# Redesigning a nanobody against a bacterial OB-fold protein

The target was a nucleic acid binding OB-fold protein (tRNA/helicase-type) from Desulfatibacillum, or possibly one domain of it: MEPEVWEKGCMESDRIRWCEDGRYVKACGRVIIIHTPPTKSGKRVMFITLEDARGLFDVTVFENVSKRCAKIVLSQTVLVVEGVVNRFGLRGVSILARNIRASRRAND

The starting binder was a nanobody of 113 residues: DVQLQASGGGSVQAGGSLRLSCVASQNIPFPYESGWYRQVPGSQRERVALIRLGRITYAGSVEGRFTISRDNAKNSIYLQMNNLKPEDSAVYYCRAVDDEIYWGQGTQVTVSS

Here is the predicted structure of the unmutated complex.
């Protein structure tokens, strides 16, 4: 694993897993999976699985954010995500993205 | 400003039924996540029932007795609670997730022997 990649000030995935519901976090990871299931409302929701040195974490991107960031998400290897932790079920955790950008150190 | 209003709580005898309702003050599409949680004073809120990505899950303690449902036309979710037990007594909260996390204020359910 190359040591140069991680954006400063990001919380690691194994710590995000234990964050309280509603906490604002910043995270950085390599894109593994992007999924856009159909919804009954017609609104688009994008789910992104990212990987950092500690493991995987999930990001949920609603239409208002995805309209601004879809090109970046689809074209870049490493993303920086800021948003709010959503806890669901027994162990489900996702970041509800408020902003997504390319990592300046890892993508070029 | 979006608010969730939970209602339908009350007092019932064990074995009884109640139906909780949760109405959003503005149109919130519930295409991602909605659910019911409950809390006894001094404890953490626990998940009771969840609709997420079209899938429904329940806490083991209520499965078979409680049913969550959604009525998009009324911008509402419901919790039908049957065969209530004293351990179901709690404040019940609805929760919805869209581009924000929304909580209702809660409605008290009290089940007596």
């Amino acid at each position: 694993m190359e040591p140069e990649v991680w954006e400063k000030g990001c919380m690691e995935s194994d710590r995000i897993r234990w964050c309280e519901d509603g906490r604002y976090v910043k995270a950085c990871g390599r894109v593994i999976i992007i999924h856009t299931p159909p919804t009954k409302s017609g609104k688009r929701v994008m789910f992104i699985t990212l990987e950092d040195a500690r493991g995987l974490f999930d990001v949920t991107v609603f239409e208002n954010v995805s309209k601004r960031c879809a090109k970046i998400v689809l074209s870049q290897t490493v993303l920086v995500v800021e948003g709010v932790v959503n806890r669901f079920g027994l162990r489900g955790v996702s970041i509800l993205a408020r902003n997504i950008r390319a990592s300046r150190r890892a993508n070029d | 400003d979006v608010q969730l209003q939970a209602s339908g709580g009350g007092s019932v005898q064990a074995g009884g039924s109640l139906r909780l309702s949760c109405v959003a003050s503005q149109n919130i599409p519930f295409p991602y996540e909605s659910g019911w949680y409950r809390q006894v004073p001094g404890s953490q809120r626990e998940r009771v029932a969840l609709i997420r990505l079209g899938r429904i899950t329940y806490a083991g303690s209520v499965e078979g007795r409680f049913t969550i449902s959604r009525d998009n036309a009324k911008n509402s979710i419901y919790l039908q609670m049957n065969n209530l037990k004293p351990e179901d007594s709690a404040v019940y909260y609805c929760r919805a997730v869209d581009d924000e996390i929304y909580w209702g204020q809660g409605t008290q359910v009290t089940v007596s022997s």

Numbering runs sequentially along each chain, without an antibody scheme. All structures and binding changes here came from computer prediction, not laboratory measurement.

The site lay mostly on the target's strands and adjoining loops. In the starting model, the nanobody's three binding loops, CDR1 to CDR3, met the hydrophobic side chains of target Phe47, Phe62, Phe88 and Leu96. Polar partners on the target included Asp21, Lys43, Thr60, Asn86 and Arg98. Each round tested a substitution in the parent sequence, meaning the best design up to that point.

Round 1. The R95P variant's predicted affinity sank below that of the parent sequence. In CDR3, Arg95 had formed a salt bridge with target Asp21 and a hydrogen bond to target Asn86. Proline can replace neither interaction and also restricts the backbone, which may be why the variant could not be placed reliably on the target. Arginine stayed.

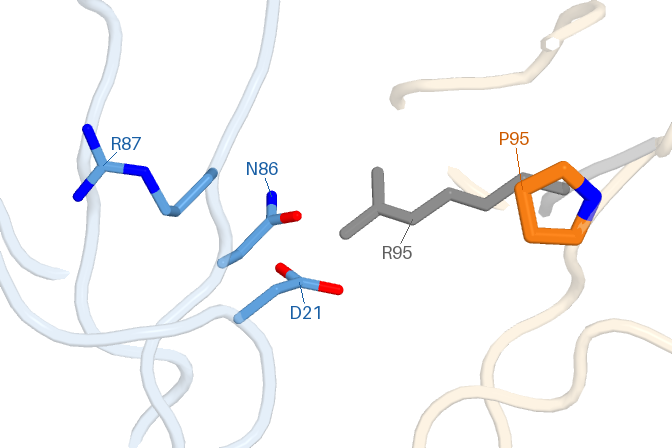
R95P overlaid on the earlier design's pose, with the old side chain in gray, the new one in orange, and target Asp21, Asn86 and Arg87 in blue. Only one of the repeated predictions is pictured each time, with dashes for its possible hydrogen bonds; the text follows the consensus of the predictions, so the two can differ.

Round 2. Carrying P29D, the binder was predicted to bind the target more readily. Pro29 in CDR1 had only grazed target Lys43, whereas aspartate lay against that lysine and formed a salt bridge. Binder Asp98 lost its own bridge to Lys43 in this model, but the exchange appeared worthwhile. P29D became part of the parent sequence.

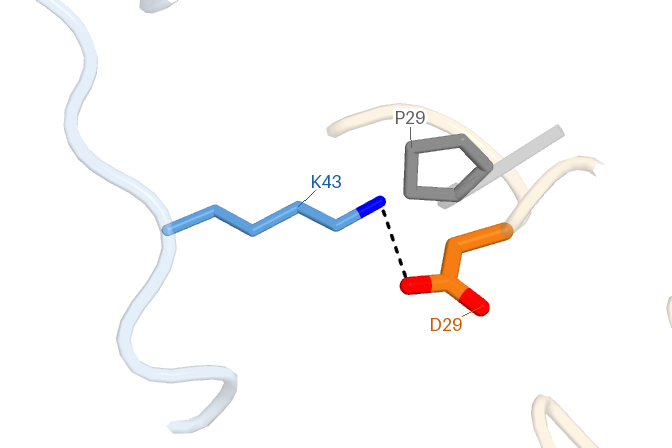
P29D beside target Lys43, with the old binder superimposed on the new pose.

Round 3. In simulations of the complex, the R52A variant bound far less favorably than the parent sequence. Arg52 in CDR2 had rested against target Phe88, and with alanine no dependable binding arrangement emerged. Arginine's long chain and flat tip can cover an aromatic ring that a methyl group probably could not reach. The substitution was dropped.

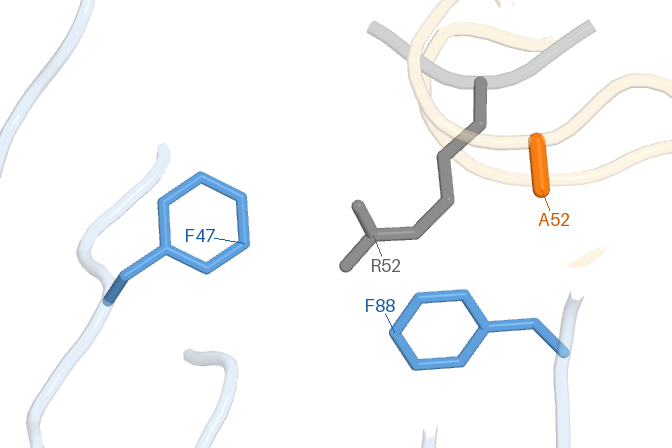
R52A with target Phe47 and Phe88.

Round 4. Introducing E33H sharply lowered the binder's predicted affinity. Glu33 in CDR1 had hydrogen-bonded to target Asn86, while the histidine variant's position on the target was uncertain. A mostly neutral ring may have been a poor stand-in for a flexible carboxylate next to that amide, and glutamate was retained.

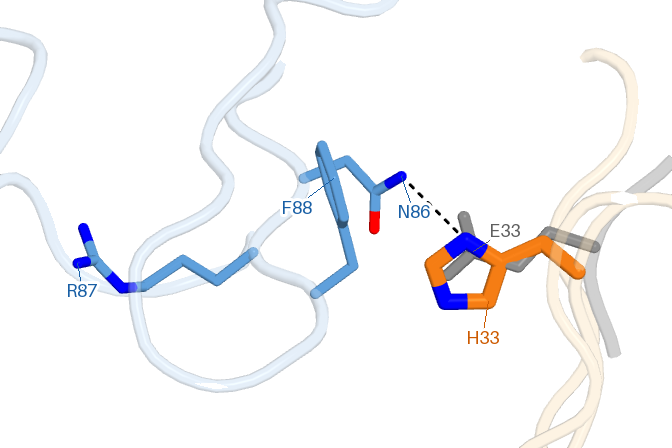
E33H with target Asn86, Arg87 and Phe88.

Round 5. With V97L, the computed affinity fell steeply. Val97 in CDR3 had sat against target Leu96, but leucine yielded no trustworthy model of the complex. Both side chains are hydrophobic, so leucine's extra length or different branching was the likelier problem. Valine stayed.

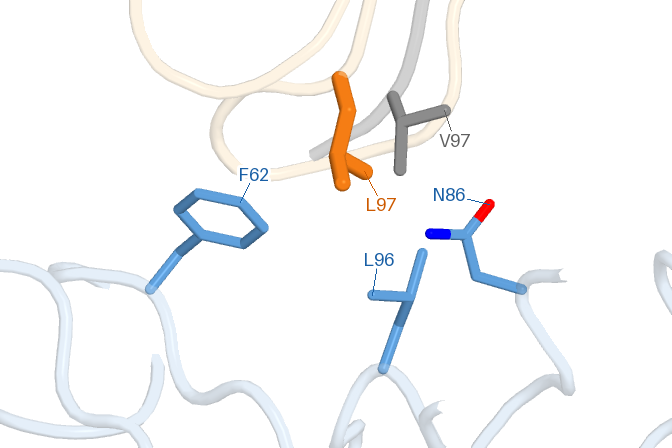
V97L among target Phe62, Asn86 and Leu96.

Round 6. The Y32F variant's predicted affinity rose above that of the parent sequence. Tyr32 in CDR1 had hydrogen-bonded to target Thr60 at the start, but in the current parent it simply leaned on target Phe62. Phenylalanine kept that contact and also reached target Val45 and Phe47. Removing the hydroxyl plausibly let the ring settle into this hydrophobic patch, and Y32F was carried forward.

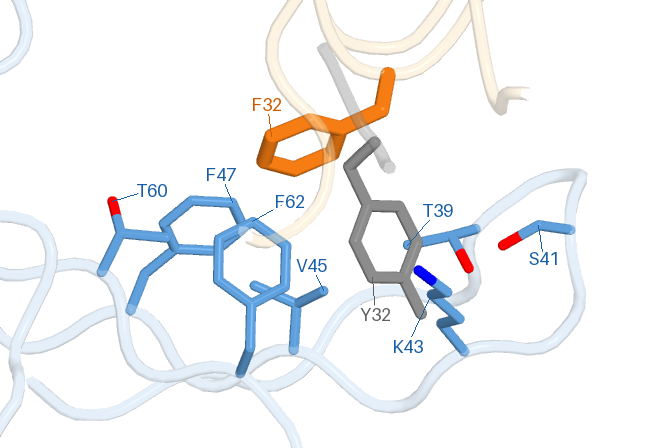
Y32F with nearby target residues, including Val45, Phe47, Thr60 and Phe62.

Round 7. Carrying R95Y, the binder was expected to bind much less readily. Binder Arg95 now hydrogen-bonded to the backbone of target Arg87, besides engaging target Asp21 and Asn86. Tyrosine offers bulk and a hydroxyl but no positive charge, and probably could not sustain this network. The variant had no well-defined placement and was set aside.

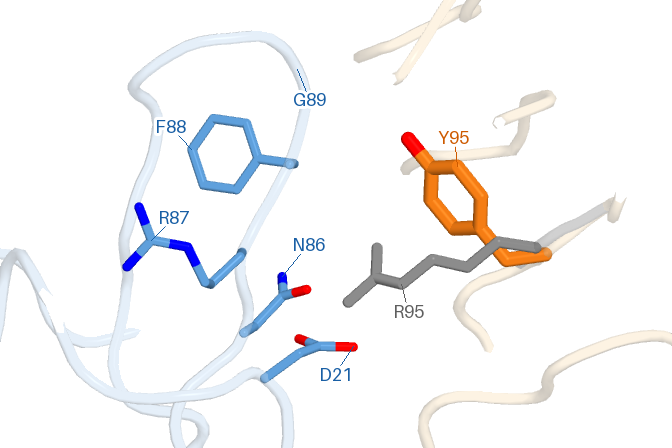
R95Y overlaid on the earlier design's pose, with target Asp21, Asn86, Arg87, Phe88 and Gly89.

Round 8. In the modelled complex, the R52W variant bound far less favorably than the parent sequence. Tryptophan might seem a natural partner for target Phe88, which binder Arg52 had contacted, yet the resulting complex was too uncertain to interpret. Together with the alanine result, this suggested that arginine's shape, flexibility or charge mattered beyond bulk. Arginine remained.

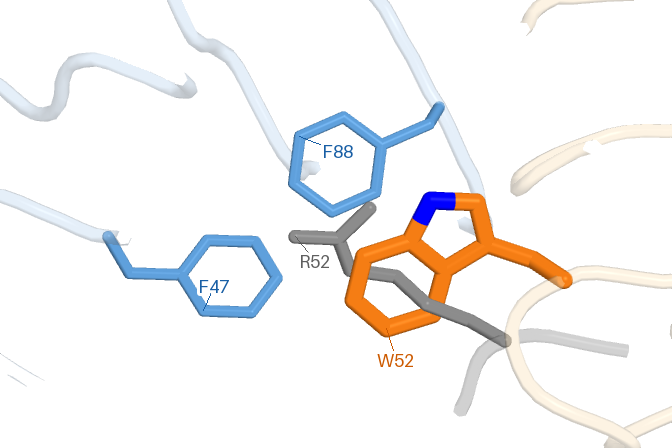
R52W with target Phe47 and Phe88.

Round 9. Introducing D99E raised the binder's predicted affinity. Asp99 in CDR3 had only brushed target Phe62 and Arg98. Glutamate lay against Phe62, and a backbone hydrogen bond linked it to target Arg98. Since the charge was unchanged, the extra methylene probably helped by improving the loop's fit. D99E joined the parent sequence.

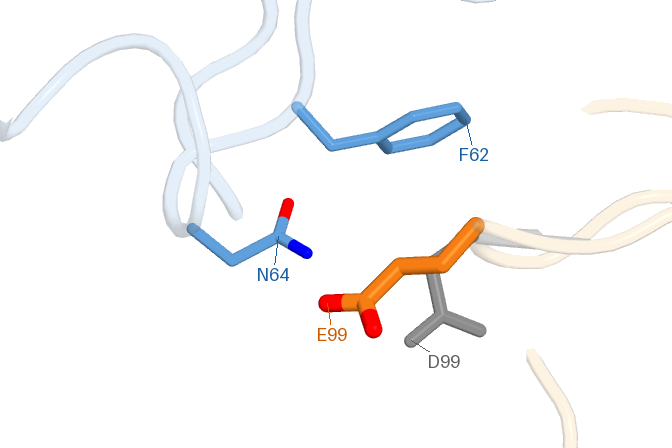
D99E with target Phe62 and Asn64.

Round 10. With L50D, the computed affinity stayed about where it was. Leu50 in CDR2 had made nonpolar contact with target Phe88, whereas aspartate hydrogen-bonded to the backbone of target Gly89. One kind of interaction seemed to pay for the other. With no clear gain, the parent sequence kept leucine.

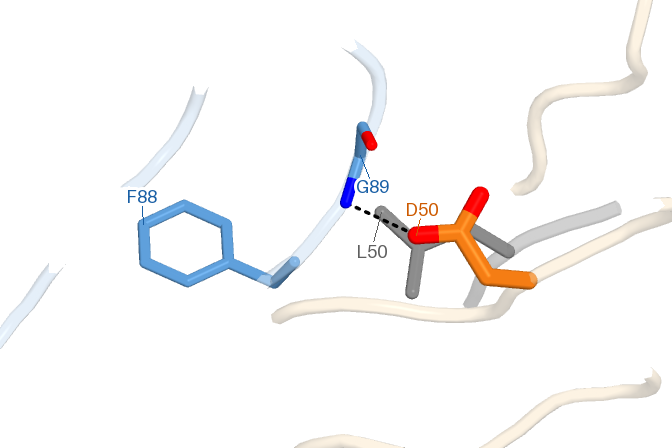
L50D beside target Phe88 and Gly89.

Round 11. The D98F variant's predicted affinity stayed roughly level with that of the parent sequence. Binder Asp98 in CDR3 had by now regained its salt bridge with target Lys43, and phenylalanine traded it for contact with target Phe62. A close approach of like charges, binder Arg70 and target Lys40, also disappeared. These changes apparently balanced out, and D98F was not adopted.

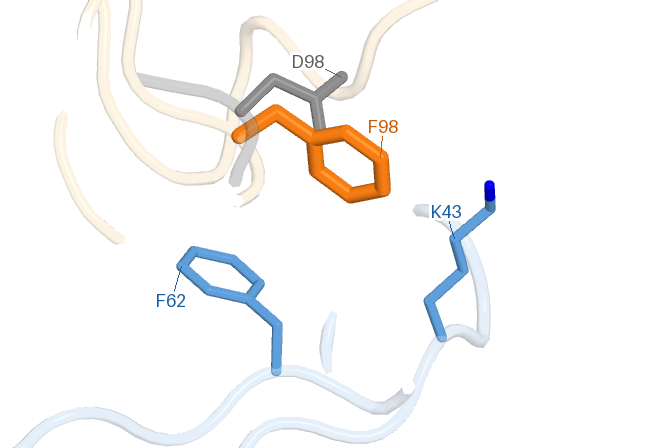
D98F with target Lys43 and Phe62.

Round 12. Carrying R95S, the binder was predicted to bind much less readily. Binder Arg95 had linked target Asp21, Asn86 and the Arg87 backbone, and serine left the binding geometry unresolved. Although polar, serine is short and uncharged. Like proline and tyrosine, it was rejected, pointing to a need for arginine's combination of reach, charge and hydrogen bond donors.

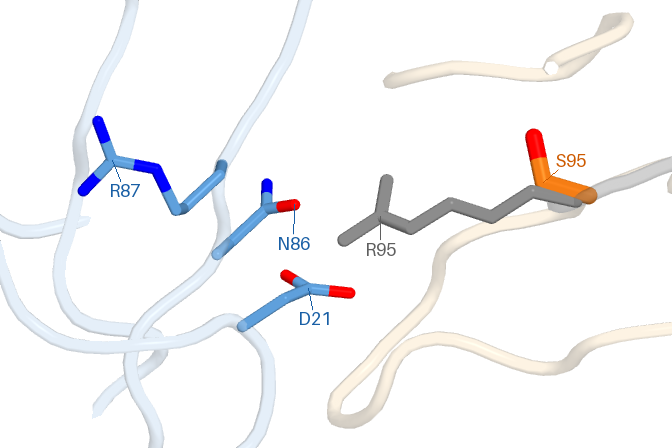
R95S overlaid on the earlier design's pose, with target Asp21, Asn86 and Arg87.

Round 13. In simulations, the F32Y variant bound far less favorably than the parent sequence. The restored tyrosine in CDR1 still touched target Val45 and Phe62 but lost phenylalanine's contact with target Phe47. This echoed round 6 in a binder that now carried D99E, supporting the idea that the hydroxyl hindered the ring's fit. Phenylalanine stayed.

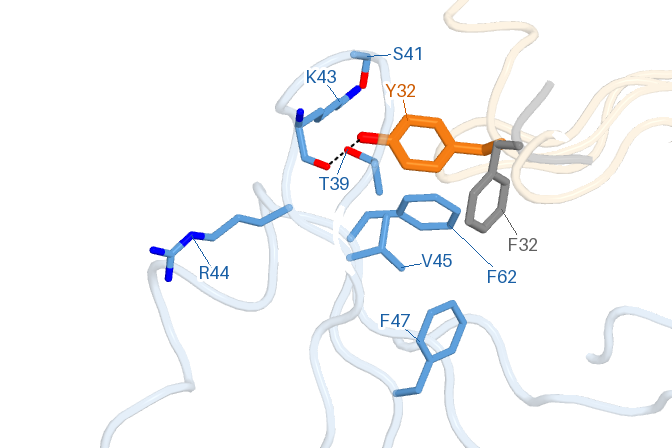
F32Y with nearby target residues, including Val45, Phe47 and Phe62.

Round 14. Introducing D98N lowered the binder's predicted affinity. Asparagine gave up the salt bridge to target Lys43 and only skimmed target Phe62. Elsewhere, binder Glu33 and Ile101 lost their packing against target Phe88 and Asn86, respectively, although binder Arg70 no longer crowded target Lys40. Unlike phenylalanine, asparagine seemed to offer too little in return for the lost charge, and aspartate was kept.

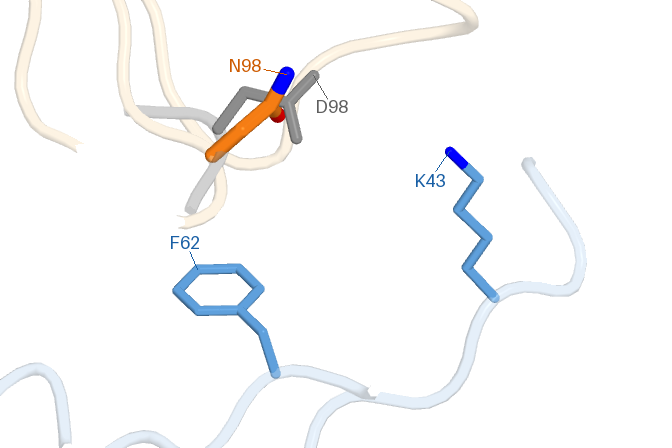
D98N with target Lys43 and Phe62.

Round 15. With R52S, the computed affinity fell sharply. Serine scarcely reached target Phe88, where arginine had rested. Binder Phe32 also exchanged its contact with target Val45 for one with target Thr60, hinting that the disturbance spread from CDR2 to CDR1. As with alanine and tryptophan, arginine's particular fit appeared hard to replace, and the parent sequence stood.

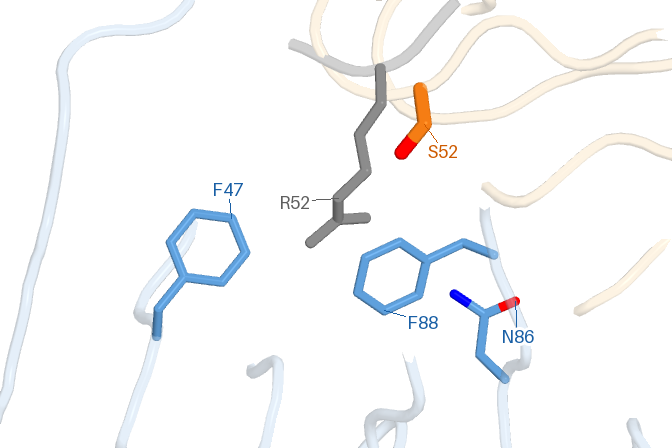
R52S with target Phe47, Asn86 and Phe88.

Round 16. The E33H variant, now made in a binder carrying Y32F+D99E as well, sank below the parent sequence in predicted affinity. Histidine preserved the contact that binder Glu33 had acquired with target Phe88, but not the hydrogen bond to target Asn86. The setback was smaller than in round 4, though both results suggested that this bond mattered. Glutamate stayed.

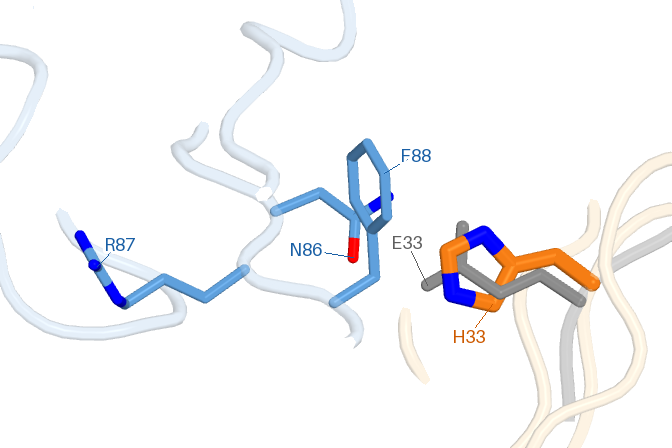
E33H in the later parent sequence, with target Asn86, Arg87 and Phe88.

Round 17. Carrying L50R, the binder was expected to bind less readily. Arginine retained leucine's contact with target Phe88 and added a hydrogen bond to that residue's backbone, so its own contacts did not explain the decline. The cost may have come elsewhere, as binder Glu33 stopped packing against target Phe88 and framework Arg47 parted from target Gly89. Binder Arg70 again moved clear of target Lys40, without a net benefit. Leucine remained.

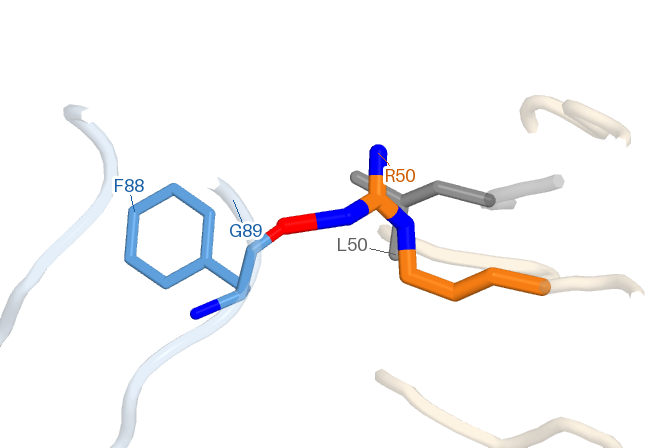
L50R beside target Phe88 and Gly89.

Round 18. In the modelled complex, the I101H variant bound far less favorably than the parent sequence. Ile101 in CDR3 had nestled against target Asn86 and Leu96, whereas histidine produced no convincing arrangement. A flat, polar ring probably suited this spot less well than a branched hydrocarbon, and the substitution was discarded.

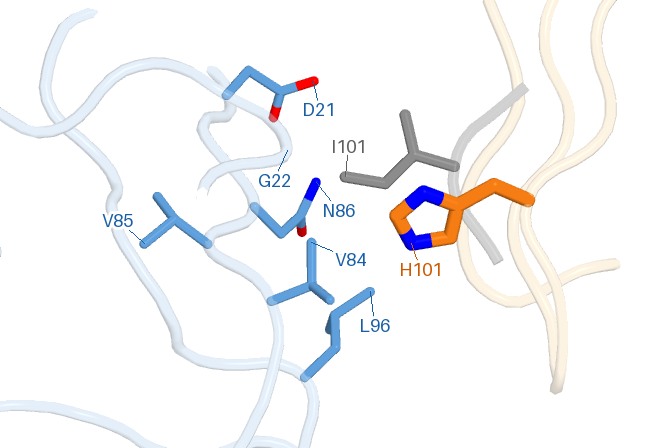
I101H with target Asp21, Gly22, Val84, Val85, Asn86 and Leu96.

The best design overall carried P29D+Y32F+D99E and was predicted to bind far better than the starting nanobody. Its sequence was: DVQLQASGGGSVQAGGSLRLSCVASQNIDFPFESGWYRQVPGSQRERVALIRLGRITYAGSVEGRFTISRDNAKNSIYLQMNNLKPEDSAVYYCRAVDEEIYWGQGTQVTVSS

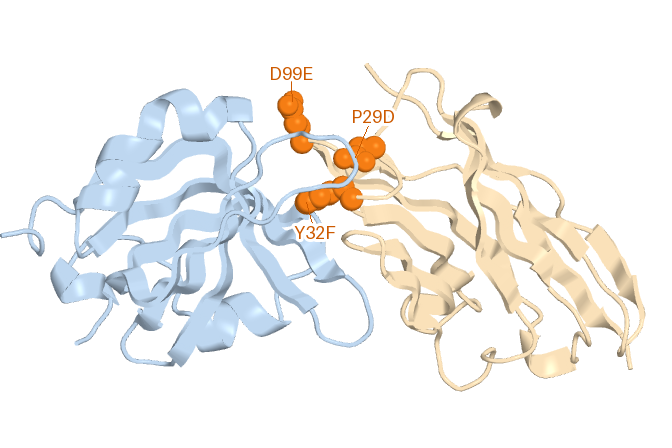
The whole final complex, with the target in pale blue, the binder in pale orange and the side chains of P29D+Y32F+D99E as orange spheres.

The final interface was predicted with confidence, and it showed that contacts could shift as substitutions accumulated. Binder Asp29 ended up hydrogen-bonded to target Ser41, while binder Asp98 held the salt bridge with target Lys43.

Against this target, the predictions favored closely fitted side chains over the exposed hydrophobic surface. On the binder, that meant phenylalanine at 32 against target Val45, Phe47 and Phe62, valine at 97 and isoleucine at 101 against target Leu96, and arginine at 52 against target Phe88. Among the binder's polar positions, they favored arginine at 95 for target Asp21, Asn86 and Arg87, glutamate at 33 for target Asn86, and aspartate at 29 near target Ser41 and Lys43. At binder position 99, glutamate fitted beside target Phe62 and Arg98 better than aspartate did.

There was some freedom at binder position 50, which accepted leucine or aspartate but fared worse with arginine, and at 98, which accepted aspartate or phenylalanine but fared worse with asparagine. The predictions argued against a ring hydroxyl at 32, leucine at 97, histidine at 33 or 101, and every replacement tried for the binder's Arg52 and Arg95.